The target is a putative nucleotidyl transferase from the Stenosarchaea group.

Target sequence: MEQITDKKVKDWIDRFLAVIKEKYSPEKVLLFESRARGDNLIDSDVDLIIMSEKFEGINWLKRIRDVAVYWEGLVPLEPICYTPAEFEEKRR

Starting antibody Fv, numbered sequentially along each chain: VH: EVQLVQSGAELKKPGESLKISCKASGYSFTDHHIVWVRQMPGEGLEWMGSILPDTDSTRYSLSFEGRVTFSVDKSTTTAYLQWSSLKVSDSAIYYCARAVWGIHTGRYLDPWGQGTLVTVSS VL: DIVMTQSPSSLSASVGDRVTITCRASQSINSYLNWYQQKPGKAPKVLIYAASSLESGIPSRFSGSGSGSHFTLTISSLQPEDFATYYCQESYSSPLFTFGQGTKVEIK

Backbone model:
């Protein structure tokens, strides 16, 4: 049984972000990882905030689902998708 | 309304090639993975792998990697499952299914195609 | 890889019985667990997704519970049309879709 490692997770993130850059032209992506070091198979989530003008007019749950379809990692992806204006409002 | 319609039953000999189809309708074909599932006679469900039509990205289970090929034709909204050389042990029912969102990023399979019976015998 | 183990492998029950099927994951999968019903000669049909969410059109006698690594499917009052094989399936490690080995519910 092959273990999930930090290198494997990074590869999944890099491939994902390449697709997201092409599809959404995001203004900003913030990556947060809650995972333990690469000796845990299942304890880790990948948390992302993706900011793109292309989310305008799209329901928040639909944004998450549209983005998550491109995720190929074997750990959960936790995306939050804002327009830049929405993100600035939330930070205030 | 949302349907996956699979090609008909196949009777083949060992060593022959085969390509079976799964025609999708009633939804945006490129937005959802198509998942292939094998069910051997009298056995349970076995995930074979998946394909995302938008990107042609495939994932195969270890048991099937190198043994089958998934493909799609976006113009006909059809997914394909293909063997280059069938074995008797490939005799089974093969399902396609659409991966849809449940809650958050979790997915489940709905709908399923009706299944394609493949019989490989001498 | 995540291993999904169902119990029992089969059971016999009468119409009106309360039936409980369990599914255990080899590691925590939060609530990323689905249940399917398959009748002989038919494709599987989803009953419950996300451990406890009942799919549209599924009778309320079906319920799911659990989180982490232990899950149950309950049929509160078994009906004649409920004699089938039931599968759990994890969606935690999507794009993988690992199934349990199935539980056959037969008429007593």
């Amino acid at each position: 049984m092959e273990q999930i490692t930090d290198k494997k997770v990074k590869d999944w993130i890099d491939r994902f972000l390449a697709v997201i850059k092409e599809k959404y032209s995001p203004e900003k992506v913030l990556l947060f990882e809650s995972r333990a070091r690469g000796d845990n198979l299942i304890d880790s989530d990948v948390d992302l905030i993706i900011m793109s003008e292309k989310f305008e007019g799209i329901n928040w749950l639909k944004r998450i689902r549209d983005v998550a379809v491109y995720w190929e990692g074997l750990v959960p992806l936790e995306p939050i998708c804002y327009t830049p204006a929405e993100f600035e409002e939330k930070r205030r | 309304e949302v349907q996956l319609v699979q090609s008909g039953a196949e009777l083949k000999k060992p060593g022959e090639s085969l390509k079976i189809s799964c025609k999708a309708s009633g939804y945006s074909f490129t937005d959802h993975h198509i998942v292939w599932v094998r069910q051997m006679p009298g056995e349970g469900l076995e995930w074979m792998g998946s394909i995302l039509p938008d990107t042609d990205s495939t994932r195969y289970s270890l048991s099937f990697e190198g043994r089958v090929t998934f493909s799609v034709d976006k113009s006909t909204t059809t997914a394909y499952l293909q063997w280059s050389s069938l074995k008797v042990s490939d005799s089974a029912i093969y399902y396609c299914a659409r991966a849809v969102w449940g809650i958050h990023t979790g997915r489940y399979l709905d709908p399923w195609g009706q299944g394609t019976l493949v019989t490989v015998s001498s | 890889d995540i291993v999904m183990t169902q119990s029992p492998s089969s059971l016999s029950a009468s119409v009106g019985d309360r039936v409980t099927i369990t599914c255990r994951a080899s590691q925590s999968i939060n609530s990323y667990l689905n249940w399917y019903q398959q009748k002989p000669g038919k494709a599987p049909k989803v009953l419950i997704y996300a451990a406890s969410s009942l799919e549209s059109g599924i009778p309320s006698r079906f319920s799911g519970s659990g989180s982490g690594s232990h899950f149950t499917l309950t049929i509160s009052s078994l009906q004649p049309e409920d004699f089938a094989t039931y599968y759990c399936q994890e969606s935690y490690s999507s794009p993988l879709f690992t199934f349990g080995q199935g539980t056959k519910v037969e008429i007593k």

Every structure and binding outcome here comes from computational prediction rather than measurement.

Light-chain L96, in CDR-L3, packs against target L74. Would L96->I make the binder better?

Prediction: Probably, yes. I96 keeps that contact, while heavy-chain W101 trades target A68 and V69 for L61, and heavy-chain T105 reaches target W71 and L77. The branched side chain may seat the neighboring loops better. This candidate becomes the parent.

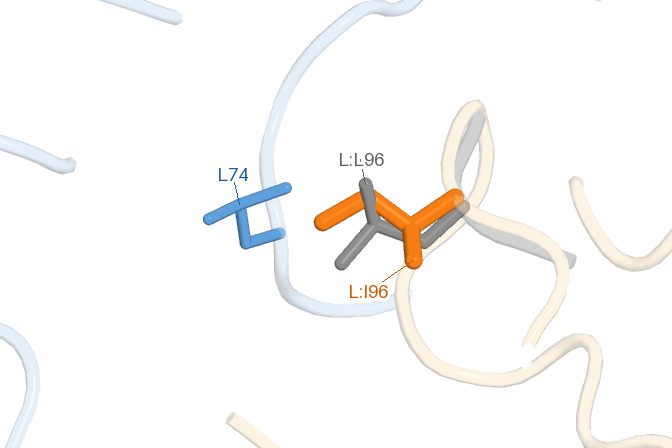
Light-chain L96->I beside target L74, with the old side chain gray, the new one orange and target residues blue. These views use one predicted model apiece and draw its polar contacts as dashes; only those that persist from model to model count as bonds in the text.

In CDR-H2, heavy-chain L52 rests on target V69 and Y70, D54 pairs with target K23 and Y70, and R59 hydrogen-bonds to the target E72 backbone. Light-chain Y32 touches target P76. Is heavy-chain L52->G, D54->Y and R59->V with light-chain Y32->F an improvement over the parent?

Prediction: No, a large step backward, with no reliable binding pose. Stripping away both packing and polar groups may explain it.

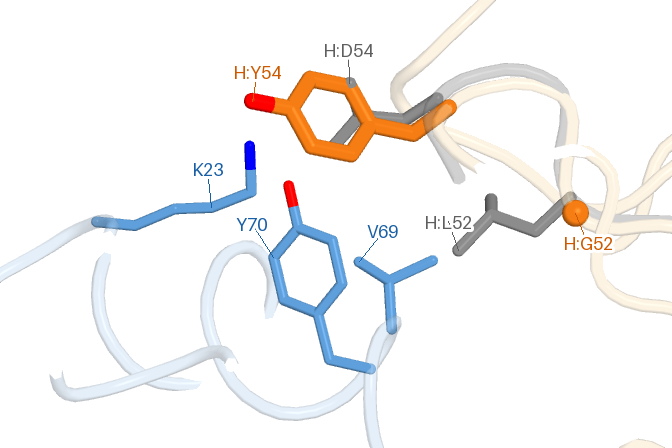
Heavy-chain D54->Y and L52->G, laid onto the parent's pose, near target K23, V69 and Y70.

Heavy-chain D31, in CDR-H1, grazes target V69, and light-chain P95 lies against target E72. True or false: heavy-chain D31->M with light-chain P95->S would outperform the parent?

Prediction: True. M31 packs against target D66 and Y70. S95 makes no lasting contact, but light-chain S94 now hydrogen-bonds to the target W71 backbone. Added nonpolar surface or a freer loop could be responsible. Both mutations carry forward.

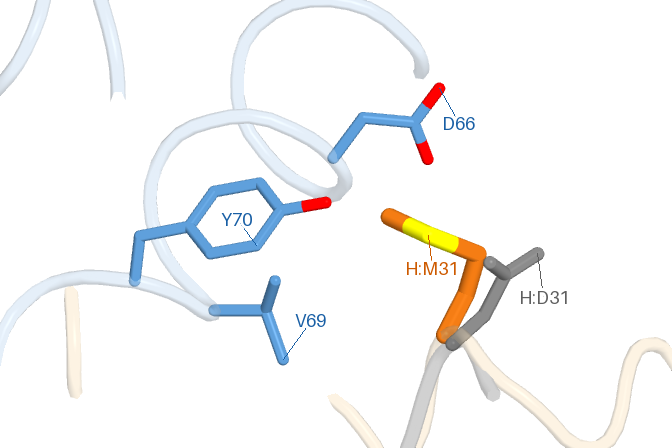
Heavy-chain D31->M with target D66, V69 and Y70.

Heavy-chain T105, in CDR-H3, packs against target W71 and L77 and hydrogen-bonds to the latter's backbone. Does binding survive T105->K intact?

Prediction: Yes, about intact. Lysine finds no lasting partner, and the pose shifts as CDR-L3 exchanges contacts, perhaps compensating. The parent stays.

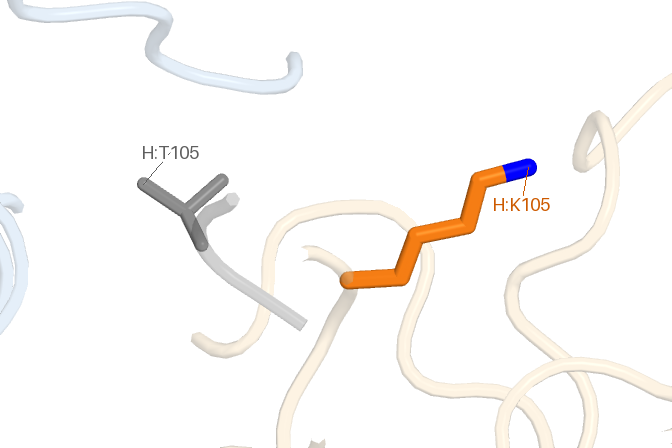
Heavy-chain T105->K, with the parent laid onto the new pose and no target residue near enough to draw.

Heavy-chain R59 bonds to the target E72 backbone, and light-chain I96 touches target L74. Is binding enhanced by heavy-chain R59->P with light-chain I96->Y?

Prediction: No, greatly diminished. Y96 still meets target L74, but P59 only brushes target E72, and the shifted pose pulls heavy-chain M31 off target D66 and Y70. Proline cannot donate a hydrogen bond, and tyrosine may be too bulky.

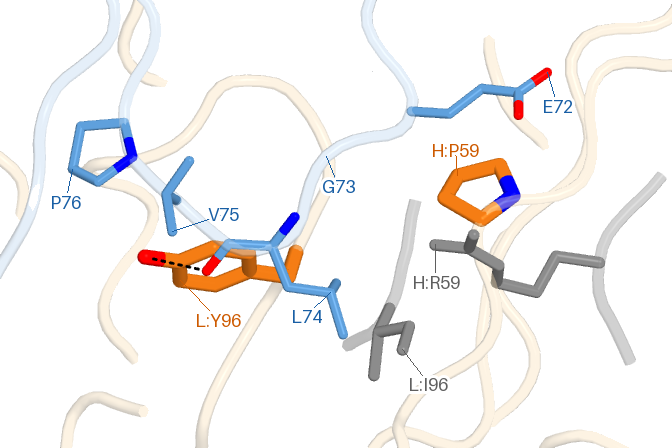
Light-chain I96->Y and heavy-chain R59->P along target residues E72 to P76.

Heavy-chain G106 and L109 have no stable target contacts. Light-chain S93 and I96 both touch target L74, with S93 also bonding to its backbone. Do heavy-chain G106->N and L109->I with light-chain S93->F and I96->V help or harm?

Prediction: They help. The pose shifts: F93 covers target L74 and V75, V96 only skims L74, and N106 and I109 stay clear. Heavy-chain H104 and light-chain S94 gain hydrogen bonds to target R65 and A68, respectively. Phenylalanine plausibly suits this hydrophobic loop, though no single mutation can be credited. All four enter the parent.

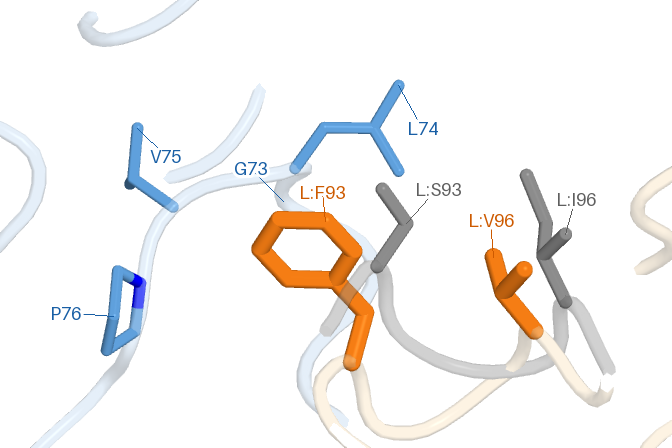
Light-chain S93->F and I96->V beside target L74, V75 and P76.

Heavy-chain M31, L52 and D54 surround target Y70, with D54 also pairing with target K23. Light-chain F93 covers target L74 and V75. Would heavy-chain M31->D, L52->Y and D54->G with light-chain F93->Y make the binder better?

Prediction: Probably not; it looks far worse and finds no dependable pose. Disturbing three partners of target Y70 together is a likely cause.

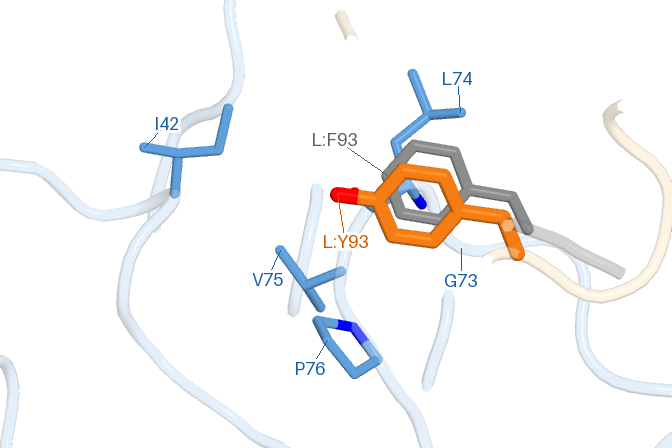
Light-chain F93->Y near target I42, L74, V75 and P76.

Heavy-chain L52 sits on target V69 and Y70, and light-chain F93 on target L74 and V75. Is heavy-chain L52->Y with light-chain F93->I an improvement?

Prediction: No, a major setback, with no convincing pose. Tyrosine may crowd the target helix, although isoleucine could also be at fault.

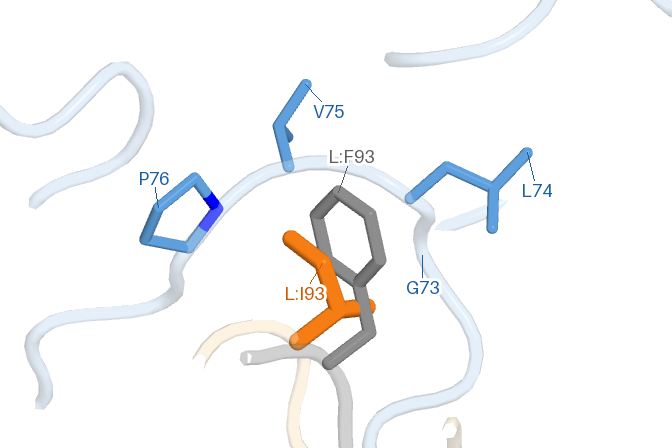
Light-chain F93->I beside target L74, V75 and P76.

Heavy-chain H33 touches target V69, while D54 forms a salt bridge with target K23 and a hydrogen bond with target Y70. True or false: heavy-chain H33->M with D54->I would outperform the parent?

Prediction: False, it would badly underperform. The pose moves, M33 loses steady contact, and I54 merely packs against target Y70. Losing the charge pair probably matters.

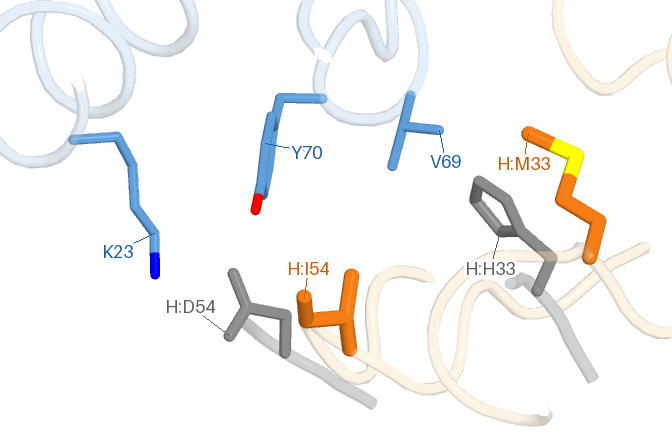
Heavy-chain D54->I and H33->M with target K23, V69 and Y70.

Light-chain Y92 leans on target P76. Does binding survive Y92->L intact?

Prediction: Yes, essentially intact. L92 loses the contact, but light-chain F93 picks up target P76, which may make up for it. The parent is kept.

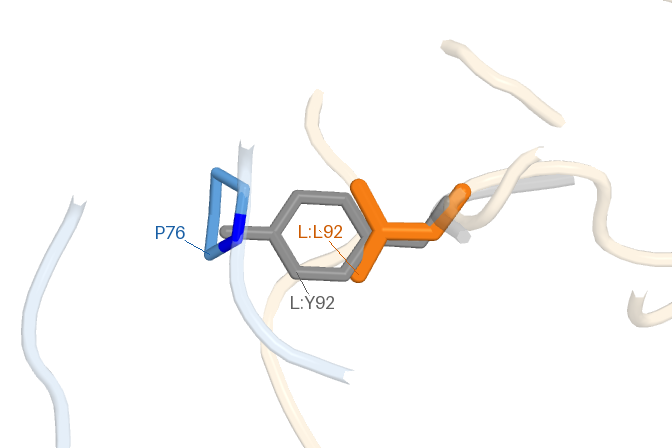
Light-chain Y92->L near target P76.

Heavy-chain D54 makes polar contacts with target K23 and Y70. Is binding enhanced by D54->L alone?

Prediction: No, sharply diminished. L54 packs against target Y70 but forms neither bond. In the shifted pose, heavy-chain M31 and L52 leave target Y70, and heavy-chain H33 leaves target V69. Leucine is shaped much like aspartate, so the carboxylate appears to anchor this region.

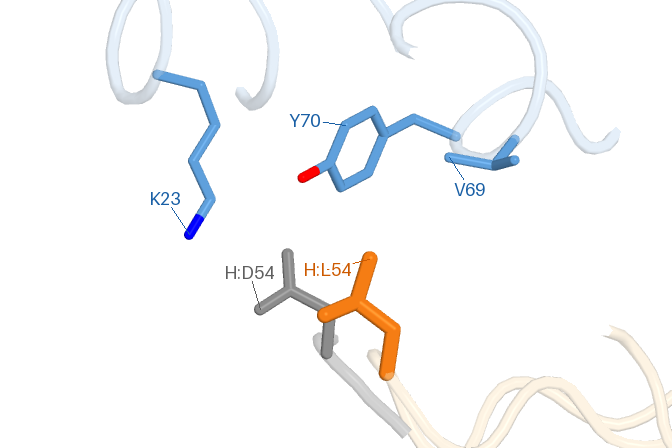
Heavy-chain D54->L with target K23, V69 and Y70.

Heavy-chain I103 and T105 graze target R65 and I64, respectively. Light-chain F93 covers target L74 and V75, and light-chain S95 brushes target E72. Do heavy-chain I103->S and T105->I with light-chain F93->L and S95->V help or harm?

Prediction: Neither, really. S103 and I105 remain peripheral, L93 keeps both contacts, and V95 packs against target E72, while light-chain S94 loses its bond to target A68. Position 93 apparently need not be aromatic. None is adopted.

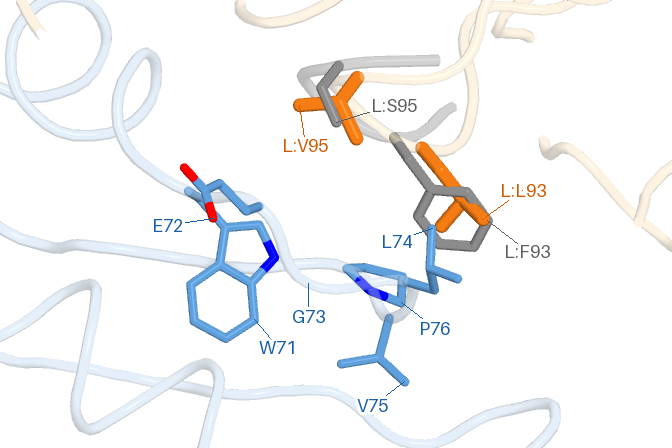
Light-chain F93->L and S95->V along target residues W71 to P76.

Heavy-chain L52 and D54 engage target V69, Y70 and K23, heavy-chain S57 hydrogen-bonds to target E72, and heavy-chain R107 skims target V69. Would L52->N, D54->E, S57->Y and R107->H make the binder better?

Prediction: Probably not; it looks much worse, without a trustworthy pose. Keeping the negative charge at 54 is not enough here, perhaps because glutamate is too long or because the neighboring contacts are disrupted.

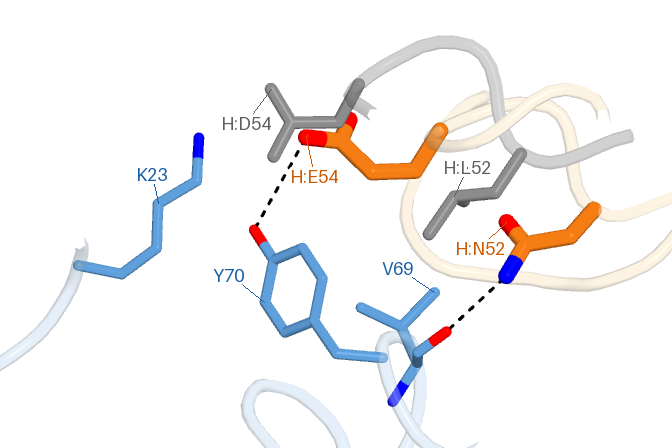
Heavy-chain D54->E and L52->N with target K23, V69 and Y70.

Heavy-chain H33 touches target V69, and heavy-chain T105 grazes target I64. Light-chain Y92 meets target P76, and light-chain V96 brushes target L74. Is heavy-chain H33->T and T105->F with light-chain Y92->M and V96->F an improvement?

Prediction: No, far worse, and no clear pose emerges. The cause is unresolved, but both candidates with a ring at light-chain 96 fare poorly, suggesting limited room.

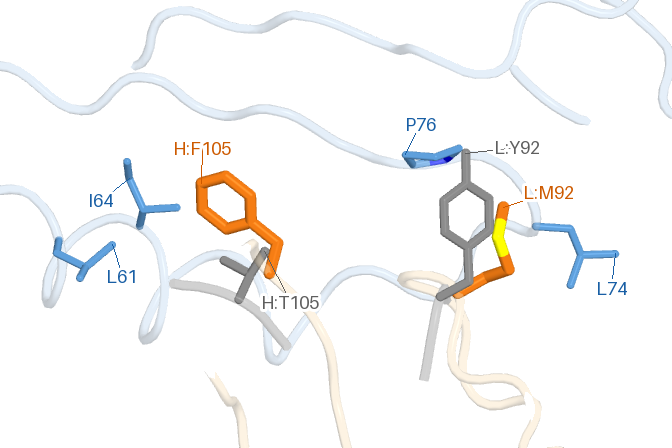
Heavy-chain T105->F and light-chain Y92->M near target L61, I64, L74 and P76.

Heavy-chain R59 bonds to the target E72 backbone and touches target L74, while heavy-chain W101 lies across target R65 and V69. True or false: R59->W with W101->E would outperform the parent?

Prediction: False, by a wide margin. The pose shifts, and W59 rests on target E72 without the hydrogen bond. E101 touches target R65 and V69, and its backbone bonds to R65, but there is no salt bridge. Glutamate probably cannot replace the broad ring.

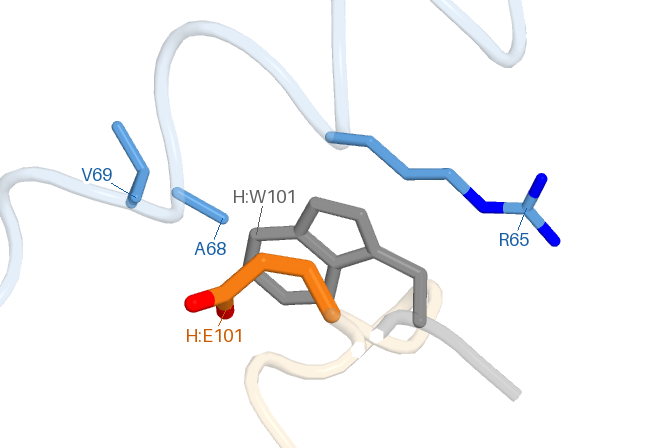
Heavy-chain W101->E near target R65, A68 and V69, with the parent laid onto the new pose.

Heavy-chain S57 hydrogen-bonds to target E72. Does binding survive S57->T intact?

Prediction: Yes, about intact. T57 packs against target E72 instead, so the hydrogen bond seems dispensable. The parent stands.

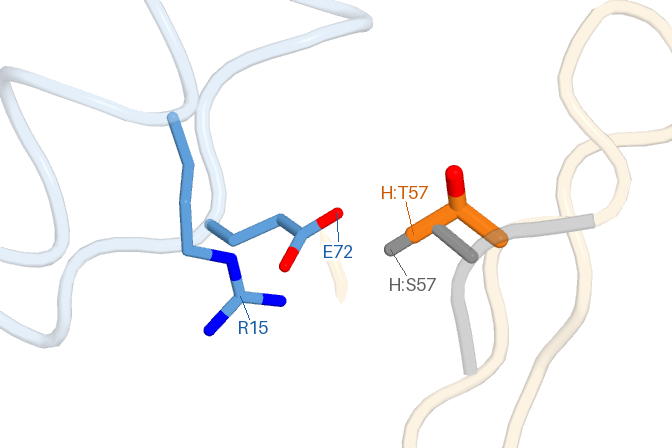
Heavy-chain S57->T with target R15 and E72.

Heavy-chain W101 spans target R65 and V69. Is binding enhanced by W101->E alone?

Prediction: No, strongly diminished. E101 touches only target R65, and the displaced pose loses the hydrogen bonds from heavy-chain H104 and light-chain S94. Despite the nearby positive charge, this site seems to need tryptophan's broad packing surface.

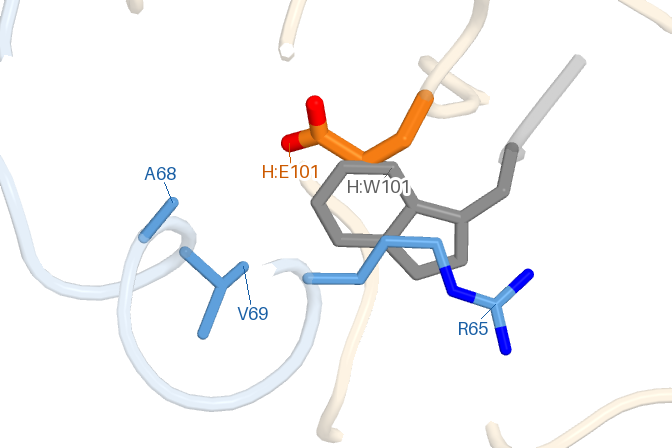
Heavy-chain W101->E with target R65, A68 and V69.

Heavy-chain I103 makes only glancing contact with target R65. Does I103->V help or harm?

Prediction: Neither. V103 is just as marginal, so the lost methylene presumably contributes little. The parent is retained.

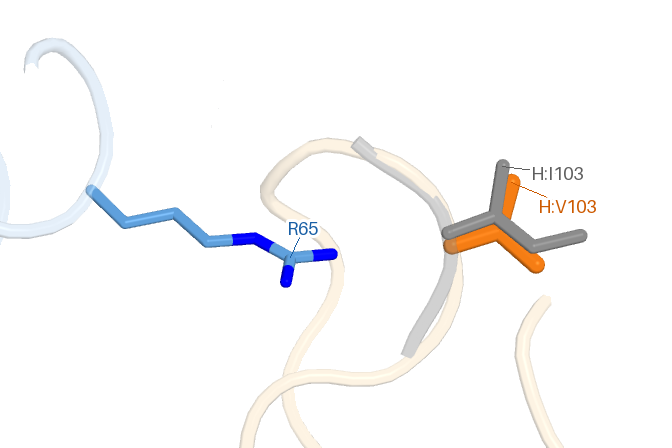
Heavy-chain I103->V beside target R65.

The best design carries heavy-chain D31->M, G106->N and L109->I with light-chain S93->F, P95->S and L96->V. It is predicted to bind far better than the start, with a confidently modelled interface.

Final sequence: VH: EVQLVQSGAELKKPGESLKISCKASGYSFTMHHIVWVRQMPGEGLEWMGSILPDTDSTRYSLSFEGRVTFSVDKSTTTAYLQWSSLKVSDSAIYYCARAVWGIHTNRYIDPWGQGTLVTVSS VL: DIVMTQSPSSLSASVGDRVTITCRASQSINSYLNWYQQKPGKAPKVLIYAASSLESGIPSRFSGSGSGSHFTLTISSLQPEDFATYYCQESYFSSVFTFGQGTKVEIK

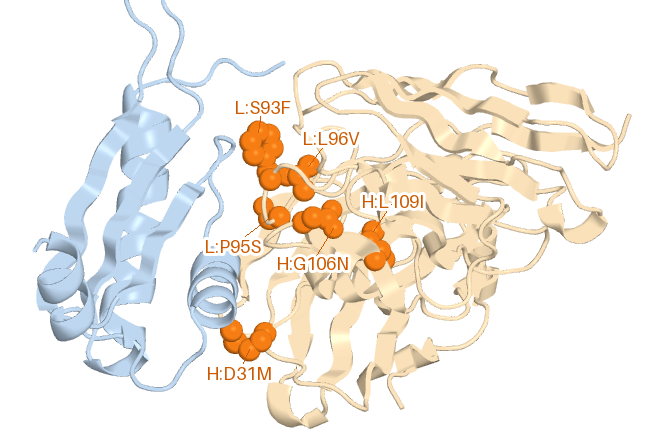
The final complex, with the target pale blue, the binder pale orange and side chains that differ from the start as orange spheres.

The predictions favor a binder that grips the target helix from W60 to Y70 and the loop that follows. The clearest requirements are aspartate at heavy-chain 54, facing target K23 and Y70, and tryptophan at heavy-chain 101, across target R65 and V69. Heavy-chain G102 and H104 add backbone hydrogen bonds to target R65.

On evidence from combined mutations, the predictions also favor heavy-chain M31, H33 and L52 around target V69 and Y70, and heavy-chain R59 at the target E72 backbone. The target's L74 and V75 suit phenylalanine or leucine at light-chain 93, with a compact branched residue at light-chain 96. Heavy-chain 57, 103 and 105 and light-chain 92 tolerate some substitution without predicted gain.

Avoid trading the heavy-chain 54 carboxylate for a hydrophobic group or putting an acid at heavy-chain 101, and be wary of aromatic rings at heavy-chain 52 and light-chain 96.